Our starting design is an antibody Fv that sits against flavodoxin from Eubacteriales, with both chains reaching the target's surface loops.

Here is the target: MKIVYWSGTGNTEKMAELIAKGIIESGKDVNTINVSDVNIDELLNEDILILGCSAMGDEVLEESEFEPFIEEISTKISGKKVALFGSYGWGDGKWMRDFEERMNGYGCVVVETPLIVQNEPDEAEQDCIEFGKKIANI

And here is the antibody: VH: EVQLVQSGAEVKKPGSSVKVSCKASGGTFNKALISWVRQAPGQGLEWMGVINPAYGRTNYAQKFQGRVTITADESTSTAYMELSSLRSEDTAVYYCARHEIGSAPLNSWGQGTLVTVSS VL: NFMLTQPHSVSESPGKTVTISCTRSSGSITSNYVQWYQQRPGSAPTTVIYEDDKRASGVPDRFSGSIDSSSNSASLTISGLKTEDEADYYCQSIDSQQKSLVFGGGTKLTVL

Backbone model:
């Protein structure tokens, strides 16, 4: 399995690591991959796409790296299973609901309720691990 | 099903401080945010600040920065708002209100606490 | 912070429809959810609309919310107006950059 993420302050990267821990504890192999380093053709061979992004200023996806990545895969992922996660500093969660609706619009199947964490994932450590375990058993 | 019960009305002198409590029952205290909102007589709602009780992390409205302190005690499921250097224009009903982390509405409101600042 | 501007008052007759506007001064109204609260005299506010257009539990379906991105505004619409709808109404959103909640100035609804 591959977890692809963009992280501004490191909080979404830590979520990716905790999600990976849950997948490993379920007996599956996983790599965490910064979006700038992703091989799209290799990613698209995975059964489930595990995608994470930090919320940006106006509660949107990151525009310089993550948005171009999503746009590039958008025509290639119809019918794919996806799991979505991310952190935000402050907000009402609309950015992730919009992201989920966008992925549904591409024909994806969002397999779990997207996971969001405000600020540092320390309080949400178990939630991140459980999210990974749920994904591993799909 | 979440209920917020606030401390009783207070009468204060200018220059003093007030500390209002807000006890939560029902729901998970450390998975919620607690905001404080005040309403002066005949006026609208004014947001003062918020706490994430799990971390003690706060954000304050700029107008109240330096005068307001919001705290929480997870063991009693109680939030507190302290406003210092009181003035007559601080006379208002003070509400606590709860919303879930990552959710939009203030779904539960306390009954309000009248604070009267008079000489 | 941005401002949310509401009319100070609106009035309409029983059985009619009223719309209360909520205009955001800067940034997009679509960046964050808009809530609507009802407040009766002497009482705490209660949620009537959340997440732009969803009714809170127990709220009659004659209450509806909407967003108009072209005018950068939200609206609360109350059809089949009843005298019990007479209250103050507040819109609310969040300012993610300032990490704050923003309330509109409030609208007094009079049912004549």
């Amino acid at each position: 399995m591959k977890i692809v993420y963009w992280s501004g302050t490191g909080n979404t990267e830590k979520m990716a690591e905790l999600i990976a821990k849950g997948i490993i504890e379920s007996g599956k192999d996983v790599n965490t991959i910064n979006v700038s380093d992703v091989n799209i053709d290799e990613l698209l061979n995975e059964d489930i796409l595990i995608l994470g992004c930090s919320a940006m200023g106006d509660e949107v996806l990151e525009e310089s790296e993550f948005e171009p990545f999503i746009e590039e895969i958008s025509t290639k992922i119809s019918g794919k299973k996806v799991a979505l996660f991310g952190s935000y500093g402050w907000g009402d969660g609309k950015w992730m609901r919009d992201f989920e609706e966008r992925m549904n619009g591409y024909g994806c199947v969002v397999v779990e309720t997207p996971l969001i964490v405000q600020n540092e994932p320390d309080e949400a450590e178990q939630d991140c691990i459980e999210f990974g375990k749920k994904i591993a058993n799909i | 099903e979440v209920q917020l019960v606030q401390s009783g009305a207070e009468v204060k002198k200018p220059g003093s401080s007030v500390k209002v409590s807000c006890k939560a029952s029902g729901g998970t205290f450390n998975k919620a945010l607690i905001s404080w909102v005040r309403q002066a007589p005949g006026q609208g709602l004014e947001w003062m600040g918020v706490i994430n009780p799990a971390y003690g992390r706060t954000n304050y409205a700029q107008k109240f920065q330096g005068r307001v302190t919001i705290t929480a005690d997870e063991s009693t499921s109680t939030a507190y708002m302290e406003l210092s250097s009181l003035r007559s224009e601080d006379t208002a009903v003070y509400y606590c209100a709860r919303h879930e982390i990552g959710s939009a509405p203030l779904n539960s409101w306390g009954q309000g606490t009248l604070v009267t600042v008079s000489s | 912070n941005f401002m949310l501007t509401q009319p100070h008052s609106v009035s309409e007759s029983p059985g009619k429809t009223v719309t209360i506007s909520c205009t955001r001064s800067s940034g997009s109204i679509t960046s964050n959810y808009v809530q609507w609260y009802q407040q009766r005299p002497g009482s705490a506010p209660t949620t009537v609309i959340y997440e732009d257009d969803k009714r809170a539990s127990g709220v009659p379906d004659r209450f509806s919310g909407s967003i108009d991105s072209s005018s950068n505004s939200a609206s609360l619409t109350i059809s089949g107006l009843k005298t019990e709808d007479e209250a103050d109404y507040y819109c609310q959103s969040i300012d993610s950059q300032q990490k704050s909640l923003v309330f509109g100035g409030g609208t007094k609804l009079t049912v004549l």

Every structure and binding effect we discuss comes from computation, and none has been measured at the bench. Numbering runs sequentially along each chain, and residues without a heavy-chain or light-chain label belong to the target.

At the centre, the target's W90 rests against heavy-chain V50 and light-chain I94, K99 and L101. The light chain also reaches the acidic D58 and E59, along with D92, K94 and R97. The heavy chain meets Y88 and the acidic E120, E123 and D127. This design is the current lead until something outscores it.

## Design 1: Light-chain Y33

We begin with Y to I at light-chain position 33, which scores far below the start. The tyrosine lies against D92, K94 and R97, and its backbone hydrogen-bonds to D92. With isoleucine, the antibody cannot be placed reliably, suggesting that the broad ring matters.

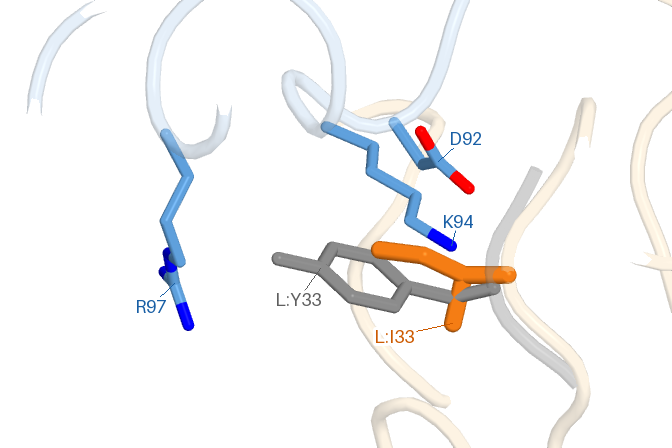
Light-chain Y to I at position 33, overlaid on the earlier pose, with the old side chain gray, the new orange, and target D92, K94 and R97 blue. Dashes in these pictures mark polar contacts in a single prediction; the description keeps to bonds found in a majority of the models.

## Design 2: Heavy-chain I101

Next, I to T at heavy-chain position 101 is predicted to diminish binding sharply. The isoleucine only grazes Y88 and Q118, yet threonine leaves the pose uncertain. Such faint contacts do not explain the drop.

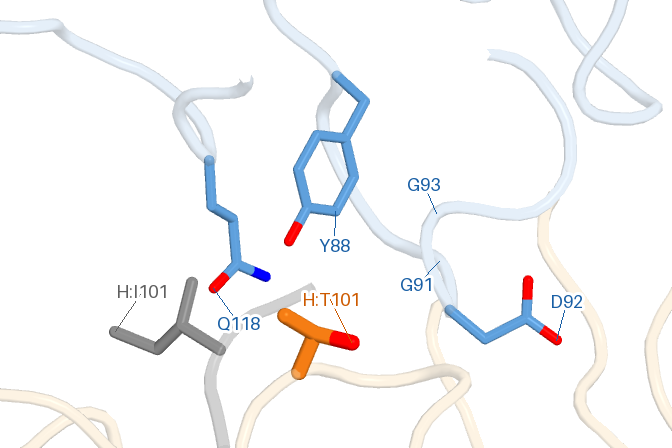
Heavy-chain I to T at position 101, overlaid on the earlier pose near Y88 and Q118.

## Design 3: Two serines

Now take S to K at light-chain position 31, with S to T at light-chain position 96. The pair scores above the start and becomes the current lead. The lysine forms a salt bridge with D58, a natural match for this acidic loop. The threonine hydrogen-bonds to D58 where serine engaged E59, while light-chain Q97 loses its D58 bond.

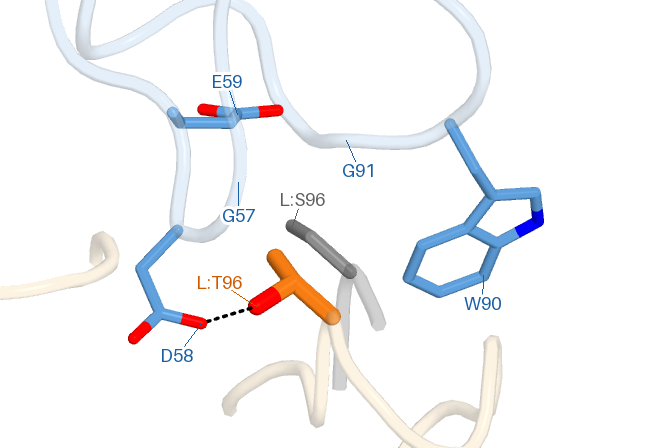
Light-chain S to T at position 96, beside D58, E59 and W90.

## Design 4: Heavy-chain L33

With L to E at heavy-chain position 33, the antibody is more likely to bind, by the model, and we keep the replacement. Leucine only brushes Q118, whereas glutamate hydrogen-bonds to W90, presumably at the ring NH. That seems to outweigh contacts lost at N119 and D58.

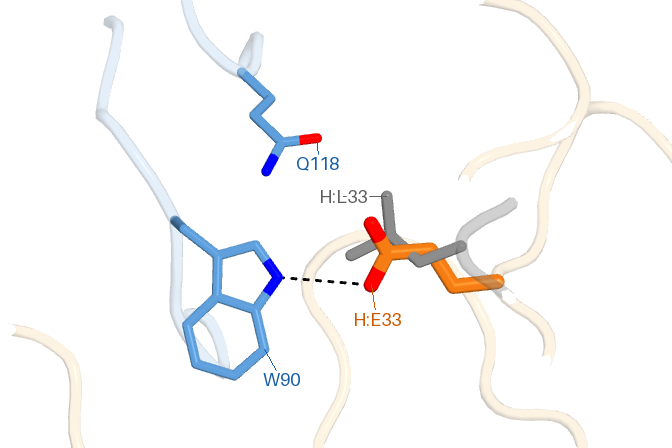
Heavy-chain L to E at position 33, with W90 and Q118.

## Design 5: Heavy-chain R57

What about R to N at heavy-chain position 57? It scores about level with the current lead, so arginine stays. In the current lead, arginine pairs with E123, while asparagine finds no lasting partner. That salt bridge appears dispensable.

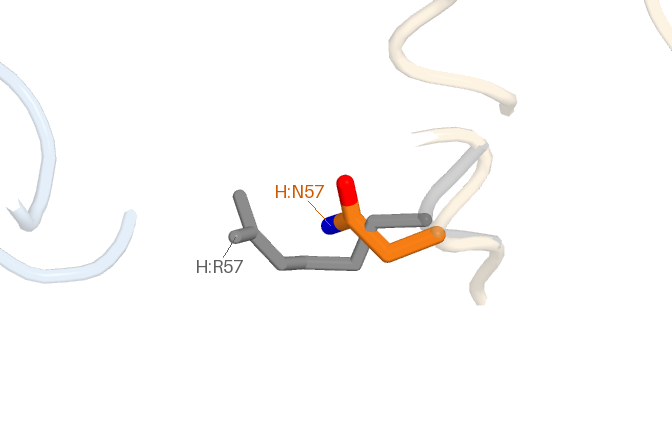
Heavy-chain R to N at position 57, with the old binder overlaid on the new pose.

## Design 6: Two aromatic rings

In the light chain, T to W at position 96 and S to F at position 100 together score below the current lead. Where threonine touches E59, tryptophan spreads across G57, D58 and E59 and bonds to the W90 backbone. Phenylalanine, like serine, hardly reaches W90. These added contacts leave the decline unexplained.

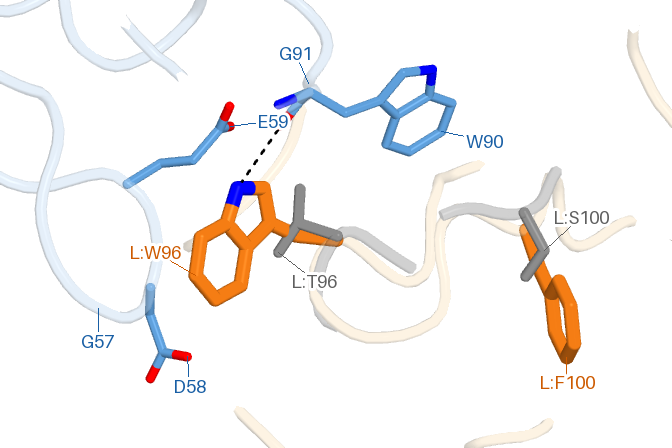
Light-chain T to W at position 96 and S to F at position 100, near D58, E59 and W90.

## Design 7: A tyrosine and a lysine

Combining Y to H at heavy-chain position 55 with K to T at light-chain position 31 leaves predicted binding about unchanged, and neither is kept. Histidine gives up tyrosine's packing and hydrogen bond at E123, and threonine gives up the D58 salt bridge. Why this costs so little is unclear.

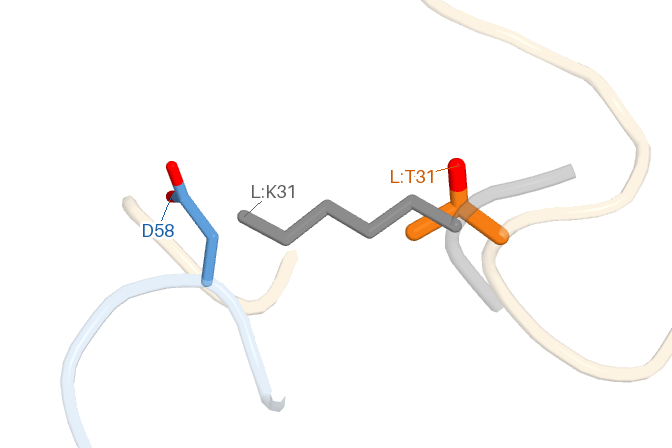
Light-chain K to T at position 31, with D58.

## Design 8: Two amides

Next come N to L at heavy-chain position 59 and Q to R at light-chain position 97. The pair is predicted to boost binding and carries forward. Leucine lays a nonpolar surface against W90, which asparagine scarcely meets. Arginine bonds to D58 through its own backbone, replacing glutamine's bond. Nearby, light-chain K31 gains bonds to the D58 and E59 backbone, and light-chain T96 regains D58. Either replacement could be responsible.

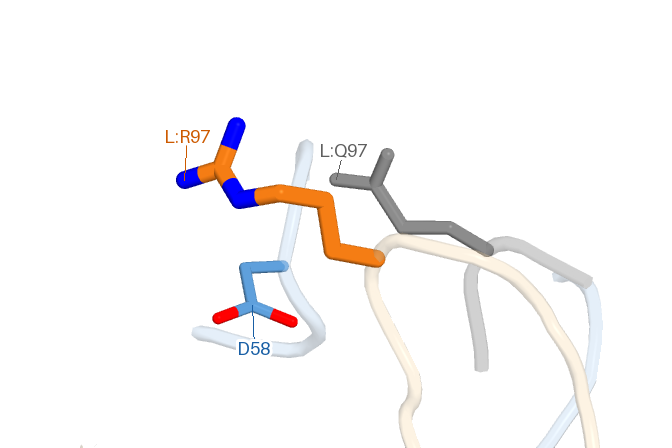
Light-chain Q to R at position 97, beside D58.

## Design 9: Light-chain N32

After N to H at light-chain position 32, the antibody is less likely to bind, by the model. Asparagine hydrogen-bonds to D92, but histidine leans on E59 instead, and light-chain K31 loses its bonds to the acidic loop's backbone. The larger side chain probably disturbs its neighbour.

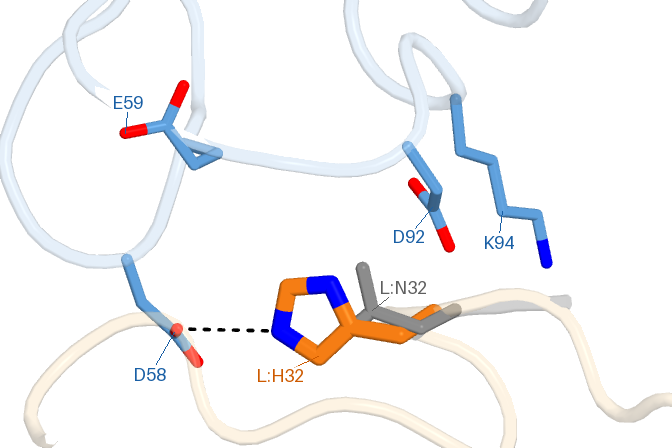
Light-chain N to H at position 32, among D58, E59, D92 and K94.

## Design 10: Position 101 in both chains

Here we have I to L at heavy-chain position 101 and L to Y at light-chain position 101. This design scores above the current lead and takes its place. Tyrosine maintains the contact with W90, perhaps offering it a broader face. The new leucine touches Q118 more lightly than isoleucine does, and heavy-chain A104 settles against D92. We cannot separate the two contributions.

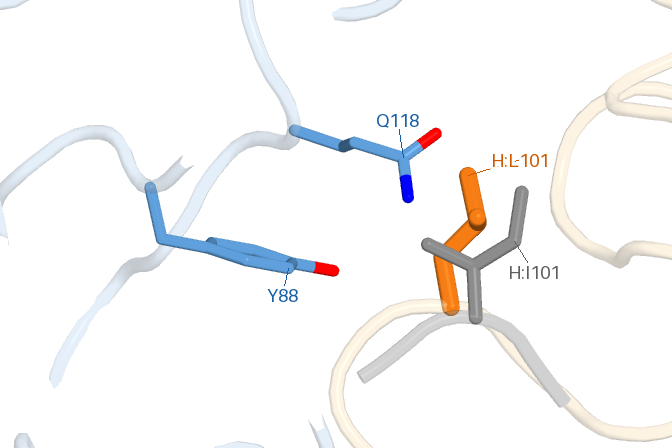
Heavy-chain I to L at position 101, with Y88 and Q118.

## Design 11: Light-chain neighbours

Together, K to H at light-chain position 31 and N to E at light-chain position 32 are predicted to diminish binding greatly. Histidine still touches D58 but lacks lysine's bonds to the loop backbone. Glutamate loses asparagine's D92 bond and puts negative charge near E59 and D92, where repulsion is likely.

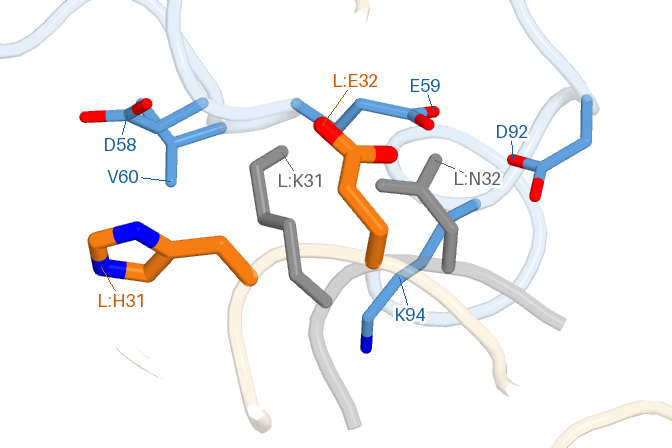
Light-chain K to H at position 31 and N to E at position 32, near D58, E59 and D92.

## Design 12: A charge at light-chain 33

Y to R at light-chain position 33 scores far below the current lead. Arginine finds a salt bridge with D98, but sacrifices the ring's packing and sits near the target's positive R97. Neighbouring hydrogen bonds disappear too, and the new bridge apparently cannot compensate.

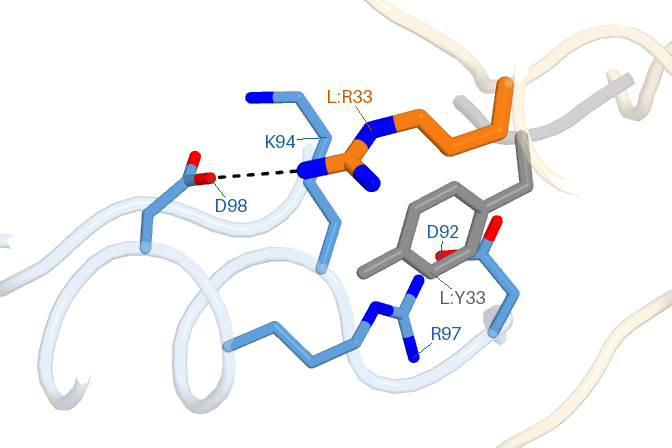
Light-chain Y to R at position 33, with target D92, K94, R97 and D98.

## Design 13: A serine and an arginine

Pair S to H at heavy-chain position 103 with R to K at light-chain position 97, and the prediction hardly moves, so the current lead stands. Histidine, like serine, only skims the target's G91, D92 and R97. Lysine stays against D58 without arginine's hydrogen bond and salt bridge, which therefore look optional.

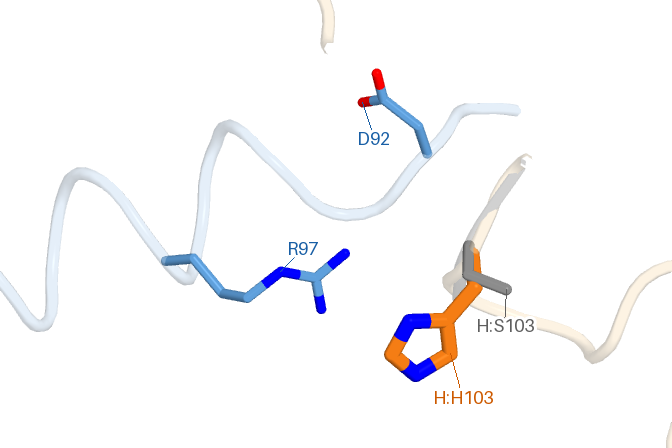
Heavy-chain S to H at position 103, near target D92 and R97.

## Design 14: An alanine and an aspartate

With A to N at heavy-chain position 104 and D to M at light-chain position 95, the antibody is far less likely to bind, by the model. Asparagine keeps alanine's D92 contact and adds a bond to that residue's backbone. Methionine, like aspartate, scarcely meets W90. However, light-chain K31, N32 and T96 all lose hydrogen bonds, hinting that the loops shift.

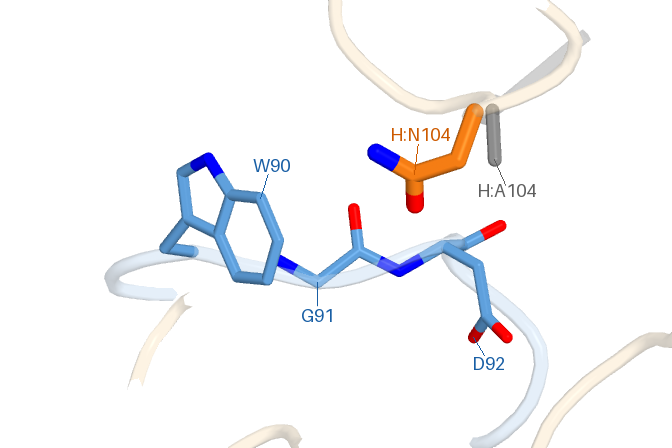
Heavy-chain A to N at position 104, beside W90, G91 and D92.

## Design 15: A glycine and a tyrosine

Now consider G to R at heavy-chain position 102 with Y to L at light-chain position 33. They score far below the current lead. Glycine's backbone bonds to the target's Y88 and R97 give way to a D127 salt bridge, while heavy-chain K31, E33 and N52 lose their bonds. Leucine preserves some of tyrosine's contacts, but misses K94 and the hydrogen bond to target R97.

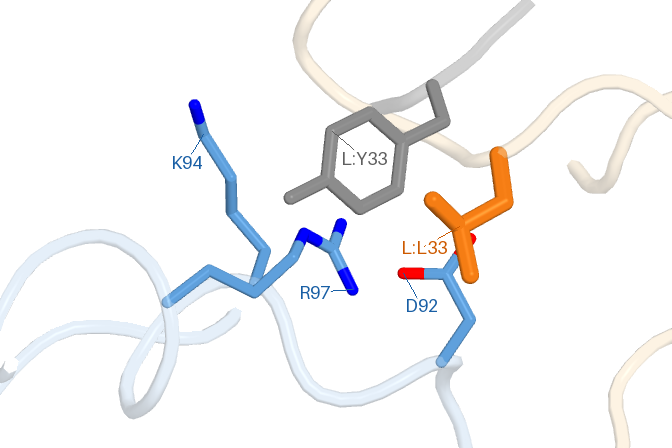
Light-chain Y to L at position 33, with target D92, K94 and R97.

## Design 16: Two leucines

In the heavy chain, E to L at position 33 plus Y to L at position 55 is predicted to diminish binding severely. Leucine side chains cannot hydrogen-bond, so glutamate's link to W90 goes, as do tyrosine's to the E120 and E123 backbone. The first replacement reverses an earlier gain and probably explains part of the loss.

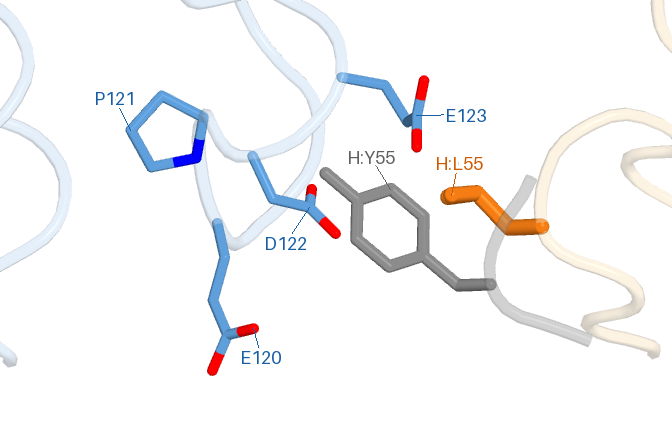
Heavy-chain Y to L at position 55, alongside E120 through E123.

## Design 17: Two glutamates

G to E at heavy-chain position 102, with T to E at light-chain position 30, scores far below the current lead. The light-chain backbone bond to K94 survives. The heavy-chain glutamate loses glycine's bonds and merely brushes I116 and Q118, while heavy-chain K31, E33 and N52 again lose their bonds. Similar damage with opposite charges suggests a lack of room, though neither glycine replacement is tested alone.

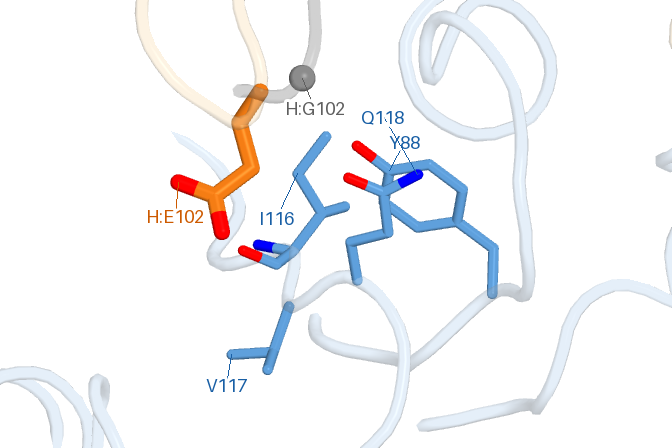
Heavy-chain G to E at position 102, near Y88, I116 and Q118.

## What this target wants

The best overall is design 10, which scores far above the start and has a confidently predicted interface. It carries the new heavy-chain E33, L59 and L101, and light-chain K31, T96, R97 and Y101.

Here is its sequence: VH: EVQLVQSGAEVKKPGSSVKVSCKASGGTFNKAEISWVRQAPGQGLEWMGVINPAYGRTLYAQKFQGRVTITADESTSTAYMELSSLRSEDTAVYYCARHELGSAPLNSWGQGTLVTVSS VL: NFMLTQPHSVSESPGKTVTISCTRSSGSITKNYVQWYQQRPGSAPTTVIYEDDKRASGVPDRFSGSIDSSSNSASLTISGLKTEDEADYYCQSIDTRQKSYVFGGGTKLTVL

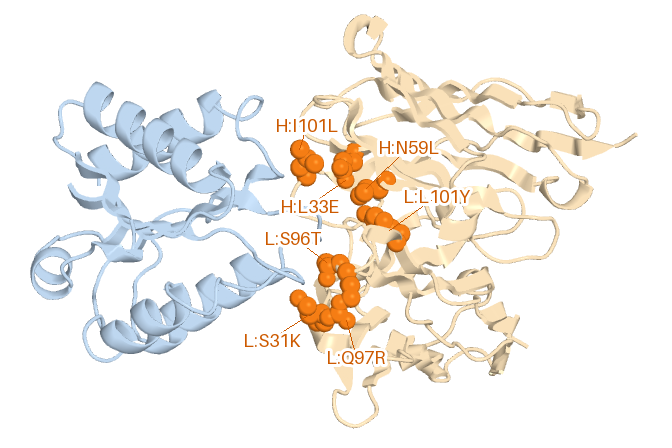
The final complex, with the target pale blue, the binder pale orange, and side chains that differ from the start as orange spheres.

The predictions favor surrounding W90 with nonpolar and aromatic side chains, here heavy-chain L59 and light-chain I94 and Y101, plus a hydrogen-bond acceptor at heavy-chain position 33. They favor tyrosine at light-chain position 33, spanning the target's D92, K94 and R97, and a small neutral amide beside it at position 32. Hydrogen-bond donors such as light-chain K31 and T96 suit D58 and E59, although individual salt bridges seem negotiable. In the heavy chain, the preference is for isoleucine or leucine at position 101 and, apparently, glycine at 102.

They disfavor removing the ring at light-chain position 33, placing an acid near E59 and D92, and adding bulk that unsettles neighbouring hydrogen bonds. On this surface, a new contact seems most useful when it leaves the surrounding network largely intact.